Substitutions in an antibody Fv against a bacterial ACT domain-containing protein

Target, a bacterial ACT domain-containing protein: MPRGNMIFFTNDDKPGVIGGIGTVLGKCNVNIAGMHLGRERQGGRALALLLVDDPVRTEVIEQVRKLANILSAKVVRV

Starting Fv, heavy chain (HC) and light chain (LC), each numbered sequentially: VH: EVQLQQSGPELVKPGASVKISCKASGYTFTSYAMNWVKQSHGKNLEWIGLIDPGNGDTRYNQKFKGKATLTVDKSSRTAYMELLSLTSEDSAVYYCARLNDKLLTMDVWGAGTTVTVSS VL: DIQMTQTTSSLSASLGDRVTISCRASQDIDLDLHWYQQKPDGTVNLLIFYVVFLQSGVPSRFSGSGSGTDYSLTISNLEQEDIATYFCQQIESSPTTFGGGTKLEIK

Predicted structure:
């Protein structure tokens, strides 16, 4: 069965959020295969969907959740 | 471009079976699972199940186990759904829809096949 | 199973209007929600995935929002081609389920 490997997070729309995520993923040897960035309209929170090559380990998502300006984060699986 | 061609309308009697087809073109057939969706009364959409055309693995909505059987023919790039023991409640439009397995979206749909069960 | 409810089954609006279509889940679906458009001829298109992301080719007048159990699709500057029925879909748990649809008509 096909399986998605994605990190879906919401954040305050501040400089450096994507850079922080990239640093965590790099340190954990997680390769980003694709990225969707978005906002809810008008002053809404920012949302991001990161497609990754391999299943995301628990330690990785926990480190993402600890980053400044991250409001929520989850791993999306089938 | 990416297309899903579904077989034409079916008029069938209660108690019979019907097999409808969904031929894929414009993409690598074995790389995307195929969903089937029932639409009743021009409104209600219900997921029937999906099939992985690479290995034939299926997953069914429990409601449709025993009613629907999903298969594929890789050589003709065609997915099939067979509906068994038809009743008037099976009258509906049936869609195939390709699963984008990276995003988990039904990103391409067939045009639908109308099945009408009447005596 | 998770039930998806679109309480407005039919909606009439004028060209140029902003309309909002609501979708409510019977339990938290944690942003695992897509929107589809079904044209009057039966053609179904993916519009929005994971609440806010537009599928390629979808005009920017479509947008989405929501969290938890409450989600919405907004169409700004309504055009004739937007006559359709709109469905939400949850993918949080199997079986995936759809809302009952909201039929949009132009007066």
């Amino acid at each position: 069965m096909p399986r998605g490997n994605m990190i879906f997070f919401t954040n305050d729309d501040k400089p450096g959020v994507i850079g922080g995520i990239g640093t965590v993923l790099g340190k954990c040897n997680v390769n980003i295969a694709g990225m969707h960035l978005g906002r809810e309209r008008q002053g809404g929170r920012a949302l991001a969907l990161l497609l990754v090559d391999d299943p995301v380990r628990t330690e990785v998502i926990e480190q993402v959740r600890k980053l400044a300006n991250i409001l929520s984060a989850k791993v999306v699986r089938v | 471009e990416v297309q899903l061609q579904q077989s034409g309308p079916e008029l069938v009697k209660p108690g019979a079976s019907v097999k409808i087809s969904c031929k894929a073109s414009g993409y690598t057939f074995t790389s995307y699972a195929m969903n089937w969706v029932k639409q009743s009364h021009g409104k209600n959409l219900e997921w029937i199940g999906l099939i992985d055309p690479g290995n034939g693995d299926t997953r069914y909505n429990q409601k449709f186990k025993g009613k629907a059987t999903l298969t594929v023919d890789k050589s003709s790039r065609t997915a099939y759904m067979e509906l068994l023991s038809l009743t008037s409640e099976d009258s509906a439009v049936y869609y195939c829809a390709r699963l984008n397995d990276k995003l988990l979206t039904m990103d391409v749909w067939g045009a639908g096949t109308t099945v009408t069960v009447s005596s | 199973d998770i039930q998806m409810t679109q309480t407005t089954s039919s909606l009439s609006a004028s060209l140029g209007d902003r309309v909002t279509i609501s979708c409510r889940a019977s339990q938290d679906i944690d942003l695992d929600l897509h929107w589809y458009q079904q044209k009057p001829d039966g053609t179904v298109n993916l519009l929005i995935f994971y609440v806010v992301f537009l599928q390629s080719g979808v005009p920017s007048r479509f947008s989405g929002s929501g969290s938890g159990t409450d989600y919405s699709l907004t169409i700004s500057n309504l055009e004739q081609e937007d006559i359709a029925t709109y469905f939400c879909q949850q993918i949080e748990s199997s079986p995936t389920t759809f809302g009952g649809g909201t039929k949009l008509e132009i007066k």

All structures and effects on binding described here come from computation, not experiment.

1. Glutamate in place of HC Asp57, with glycine in place of HC Leu104, is predicted to improve binding. Position 57 loses a marginal contact with target Met1, and position 104 now only grazes target Val78. HC Asp101 gains a backbone-to-backbone hydrogen bond with target Gly4, perhaps because the smaller residue lets their shared loop, CDR-H3, settle differently. This variant becomes the template, the design on which further substitutions are made.

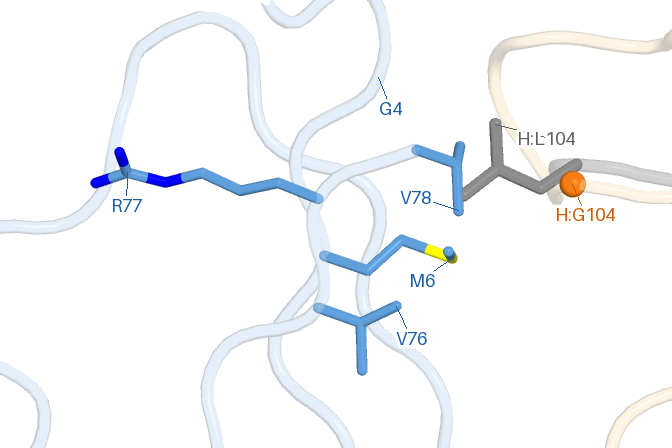
Glycine in place of HC Leu104 near target Gly4, Met6 and Val78, with the old side chain gray, the new residue orange and the target blue. In every panel, a dashed line is a polar contact in that particular model; the description keeps to bonds found in a majority of the models.

2. Alanine in place of LC Tyr50 and aspartate in place of LC Val52 are predicted to impair binding greatly, and the complex cannot be modelled reliably. In the template, Tyr50 lies against target Met6, Phe8, Leu49 and Val76, and Val52 against target Leu47. Removing a ring and adding a charge both seem ill suited to this hydrophobic face.

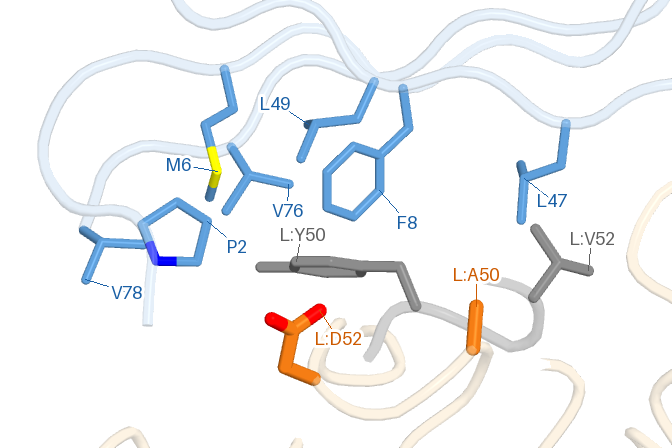
Alanine in place of LC Tyr50 and aspartate in place of LC Val52, with target Met6, Phe8, Leu47 and Leu49.

3. With alanine in place of LC Ile29 and methionine in place of LC Tyr50, predicted binding falls sharply and the pose is uncertain. Ile29 only brushes target Lys74. Methionine keeps position 50 hydrophobic, but a flexible chain may be a poor replacement for a flat ring.

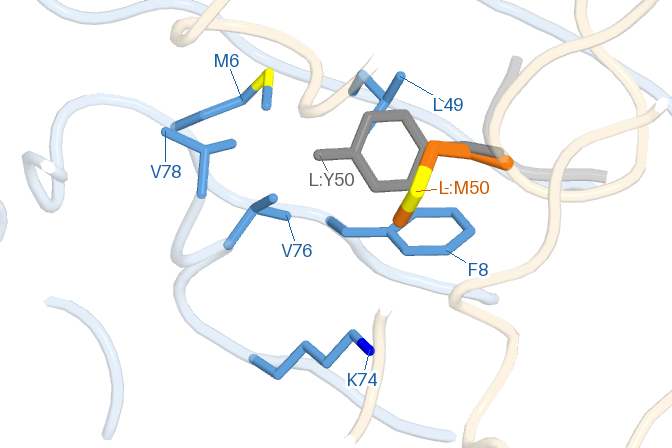
Methionine in place of LC Tyr50, with target Met6, Phe8, Leu49 and Val76.

4. Phenylalanine in place of HC Leu103, with asparagine in place of LC Asp30, is predicted to impair binding. Position 103 trades target Leu51 for Met6, His36 and Leu49. Asn30 keeps the backbone hydrogen bond to target Lys74 but, being neutral, loses the salt bridge. HC Asp101 also loses its links to target Arg3 and Gly4, and LC Phe49 leaves target His36. These losses seem to outweigh the new packing.

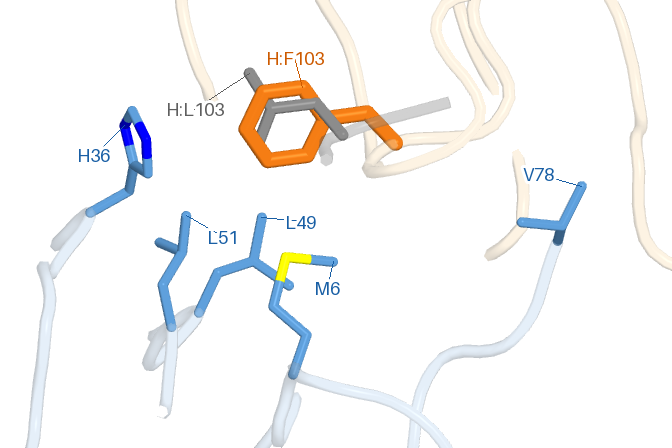
Phenylalanine in place of HC Leu103, with target Met6, His36, Leu49 and Leu51.

5. Tryptophan in place of HC Thr30 and isoleucine in place of LC Tyr50 bring a large predicted loss of binding, with no dependable pose. Thr30 has no stable contact with the target, so suspicion falls on position 50, where branched isoleucine may not cover the surface that tyrosine does.

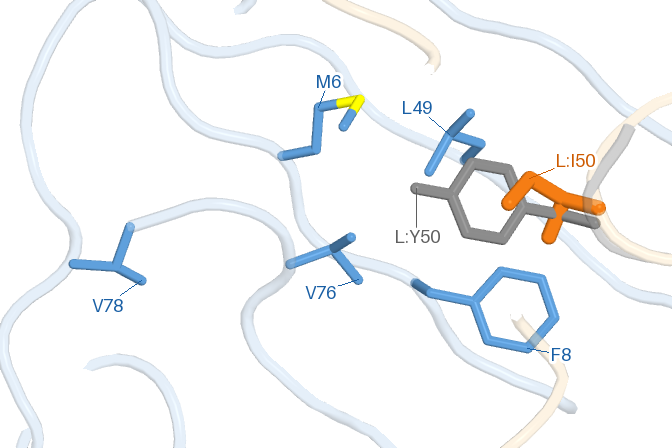
Isoleucine in place of LC Tyr50, with target Met6, Phe8, Leu49 and Val76.

6. Tryptophan in place of HC Asp52, with tyrosine in place of LC Phe53, is predicted to impair binding severely, leaving the pose in doubt. Asp52 forms a salt bridge with target Arg3, which tryptophan cannot. Phe53 nestles among target Phe8, His36 to Gly38 and Leu47 to Leu49, where even an added hydroxyl may not fit. Either substitution could be responsible.

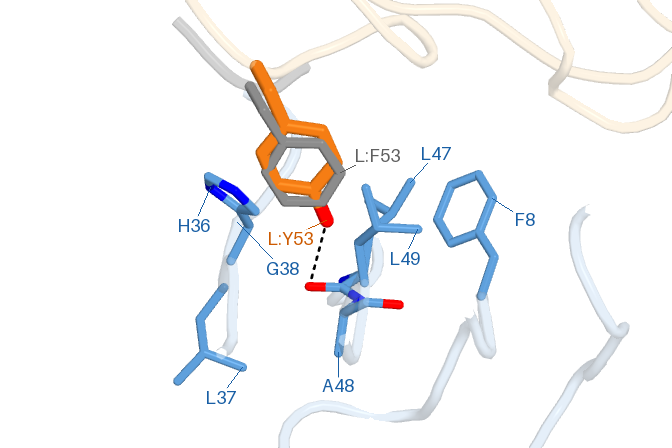
Tyrosine in place of LC Phe53, with target Phe8, His36, Gly38, Leu47 and Leu49.

7. Phenylalanine in place of HC Lys102 and asparagine in place of LC Leu31 are predicted to impair binding greatly, and no trustworthy pose emerges. In the template, Lys102 rests on target Leu51 and Leu31 on target Phe8. A rigid ring may crowd the first site, while a polar amide probably suits the second poorly.

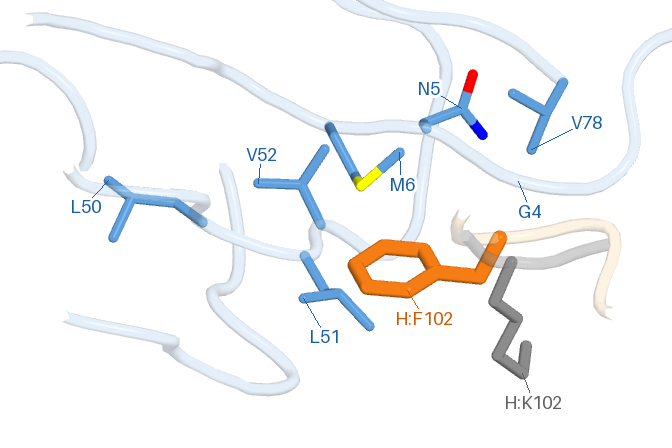
Phenylalanine in place of HC Lys102, laid onto the template's pose, with target Met6, Leu51 and Val78.

8. Asparagine in place of HC Asp52, with tryptophan in place of LC Tyr50, is predicted to impair binding. Trp50 reaches the same target residues as tyrosine, suggesting that an aromatic ring can hold this site. The cost may lie with Asn52, which loses the salt bridge to target Arg3. The hydrogen bond from HC Asp101 to target Gly4 also goes.

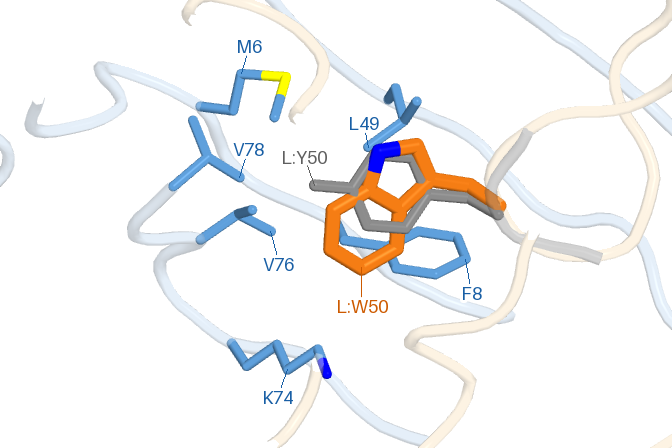
Tryptophan in place of LC Tyr50, with target Met6, Phe8, Leu49 and Val76.

9. Predicted binding weakens with tryptophan in place of HC Asp101 and glutamine in place of LC Phe49. Trp101 leans on target Pro2 and Arg3 but gives up the salt bridge to Arg3 and the backbone bond to Gly4. Gln49 loses phenylalanine's packing against target His36 and Leu49. HC Arg59 also ends up near target Arg3, a possible repulsion.

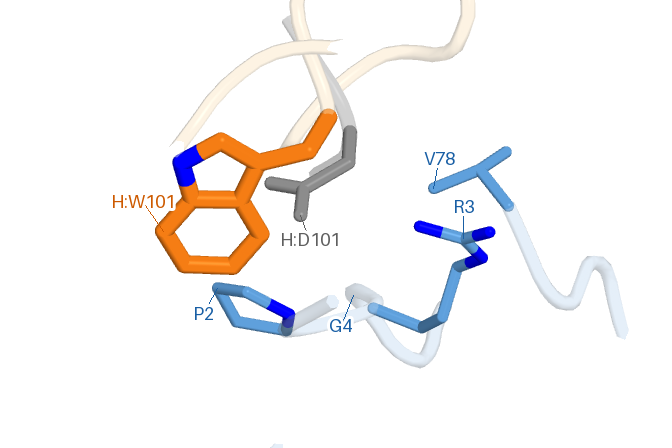
Tryptophan in place of HC Asp101, with target Pro2, Arg3 and Gly4.

10. Leucine in place of LC Ile29 and proline in place of LC Phe49 are predicted to impair binding markedly. Position 29 still just skims target Lys74, whereas Pro49 loses target His36 and Leu49 and may distort the backbone leading into CDR-L2. LC Val52 gains target Gly38, but LC Tyr50 leaves target Val76, and HC Asp101 loses target Arg3 and Gly4.

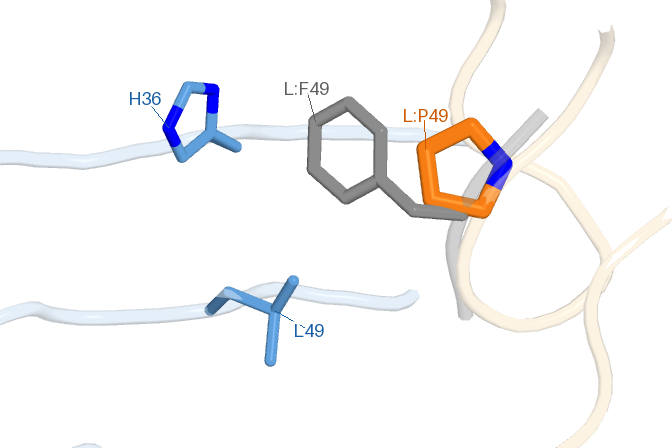
Proline in place of LC Phe49, with target His36 and Leu49.

11. With valine in place of LC Ile29 and proline in place of LC Phe53, the predicted impairment is large. Val29 gives up only a faint contact with target Lys74. Pro53 reduces phenylalanine's extensive packing to a graze of target Leu49, the likelier cause. LC Val52 again picks up target Gly38, and HC Asp101 loses its bond to target Gly4.

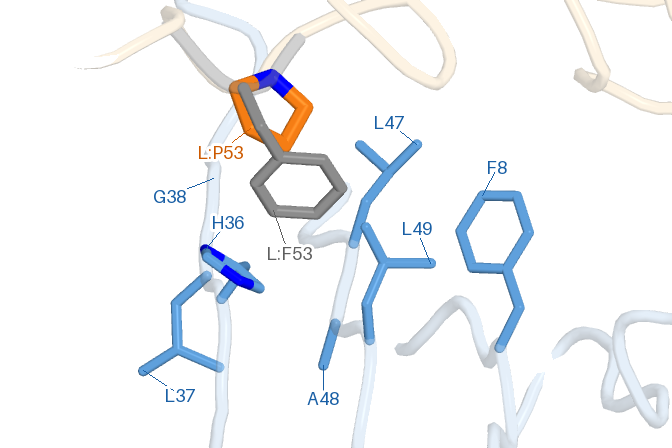
Proline in place of LC Phe53, with target Phe8, His36, Leu47 and Leu49.

12. Glycine in place of HC Asp101, with arginine in place of LC Glu92, is predicted to improve binding. Gly101 loses the salt bridge to target Arg3 but keeps the bond to Gly4, which needs no side chain. HC Ala33 gains packing on target Met1. Arg92, replacing a residue that scarcely met target Lys74, puts a like charge beside it, so the contacts do not fully explain the gain. Both substitutions enter the template.

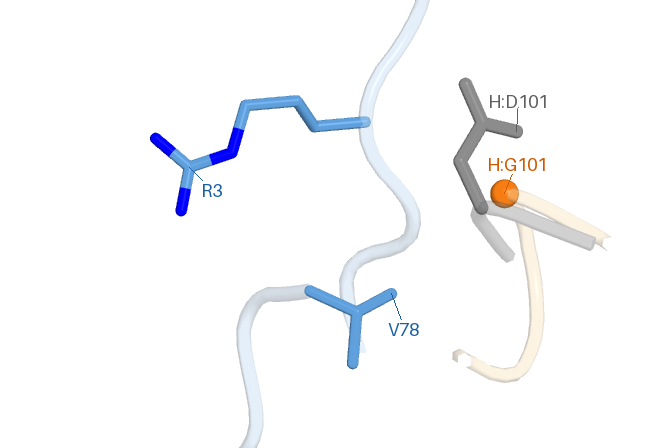
Glycine in place of HC Asp101, with target Arg3 and Val78.

13. Histidine in place of HC Tyr32 and proline in place of HC Gly104 are predicted to improve binding. Position 32 remains at the fringe of target Met1. Pro104 packs against target Met6 and Val78, while LC Tyr50 lets go of Met6. Proline plausibly supplies hydrophobic contact without the reach of the original leucine, and may stiffen the loop. The pair is carried forward.

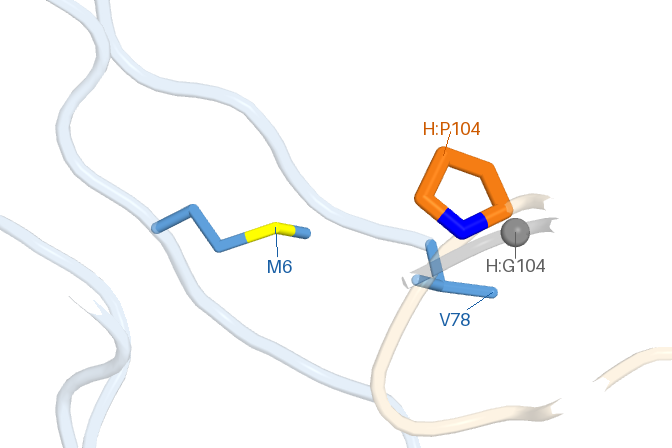
Proline in place of HC Gly104, with target Met6 and Val78.

14. Tyrosine in place of both HC Leu103 and LC Leu31 leaves predicted binding essentially unchanged. Tyr103 firms up loose contacts with target Met6, His36 and Leu49 and hydrogen-bonds to His36. Tyr31 keeps target Phe8, adds Thr10 and Leu47, and hydrogen-bonds to Arg45. However, LC Phe53 loses target Phe8, which may offset these additions. The template stays as it is.

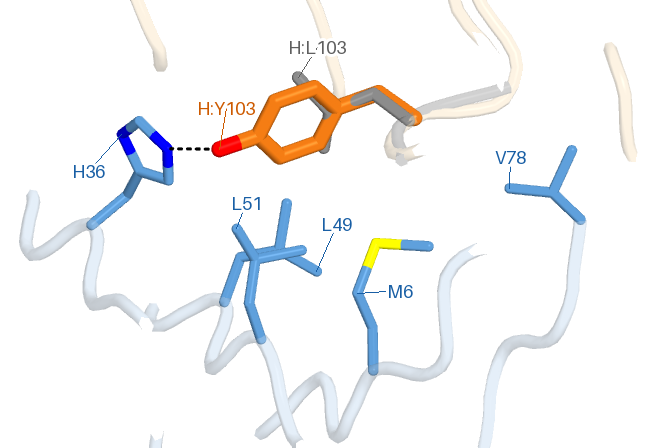
Tyrosine in place of HC Leu103, with target Met6, His36 and Leu49.

15. Tyrosine in place of LC Asp30 and arginine in place of LC Leu31 are predicted to impair binding strongly. Tyr30 loses the salt bridge, hydrogen bond and most of the packing with target Lys74, and LC Asp32 loses its salt bridge there too. Arg31 abandons target Phe8 to pair with Glu40. HC Ala33 leaves target Met1. The new ion pair, and added packing by HC Leu103 and LC Tyr50, apparently cannot compensate.

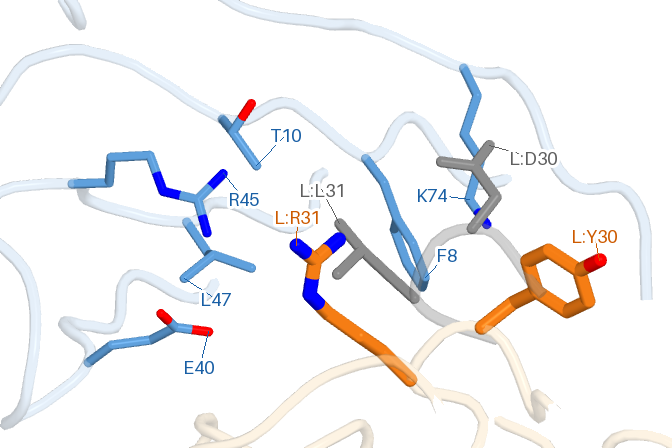
Tyrosine in place of LC Asp30 and arginine in place of LC Leu31, with target Phe8, Glu40 and Lys74.

16. Isoleucine in place of HC His32, with asparagine in place of LC Phe49, produces a steep drop in predicted binding. Position 32 stays marginal to target Met1, while Asn49, like glutamine and proline before it, fails to hold target His36 and Leu49. HC Leu103 gains target Met6, but HC Ala33 loses target Met1 and HC Gly101 its bond to target Gly4.

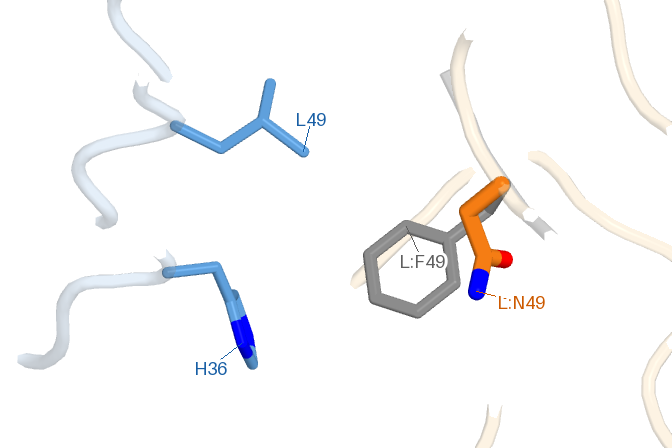
Asparagine in place of LC Phe49, with target His36 and Leu49.

The best design is the template from trial 13, carrying HC His32, Glu57, Gly101 and Pro104 and LC Arg92. It has a confidently modelled interface and is predicted to bind far better than the starting Fv.

Final sequence: VH: EVQLQQSGPELVKPGASVKISCKASGYTFTSHAMNWVKQSHGKNLEWIGLIDPGNGETRYNQKFKGKATLTVDKSSRTAYMELLSLTSEDSAVYYCARLNGKLPTMDVWGAGTTVTVSS VL: DIQMTQTTSSLSASLGDRVTISCRASQDIDLDLHWYQQKPDGTVNLLIFYVVFLQSGVPSRFSGSGSGTDYSLTISNLEQEDIATYFCQQIRSSPTTFGGGTKLEIK

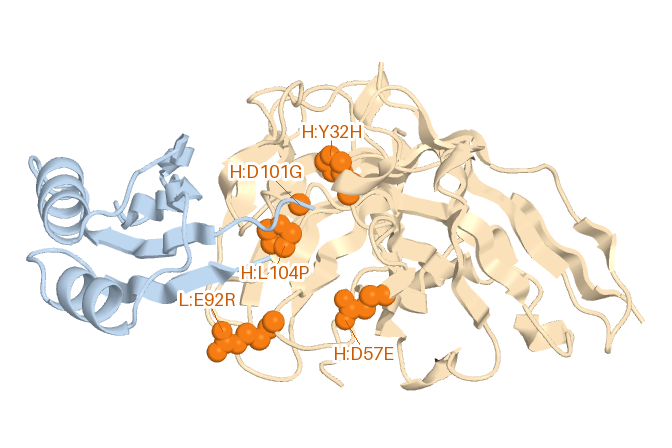
The final complex, with the target pale blue, the binder pale orange and side chains that differ from the start as orange spheres.

Because substitutions came in pairs, individual roles remain inferences. The predictions favor aromatic rings at LC 49, 50 and 53, as Phe, Tyr and Phe, covering the target's strand residues Phe8, His36, Leu47, Leu49 and Val76. Beside them, they favor LC Val52 against target Leu47 and a leucine, or possibly tyrosine, at LC 31 against target Phe8. At the edges, they favor LC Asp30 and Asp32 paired with target Lys74, and retain LC Ser65 and Gly66 by the target's Glu40 and Arg45.

On the heavy chain, the predictions favor compact residues: glycine at 101, bonded through its backbone to target Gly4, and proline at 104, against target Met6 and Val78. HC Asp52, near the target's N terminus, also seems worth keeping. They disfavor replacing the light chain's rings with aliphatic or polar residues or proline, removing the charge at LC 30, and gaining new contacts at the expense of established ones.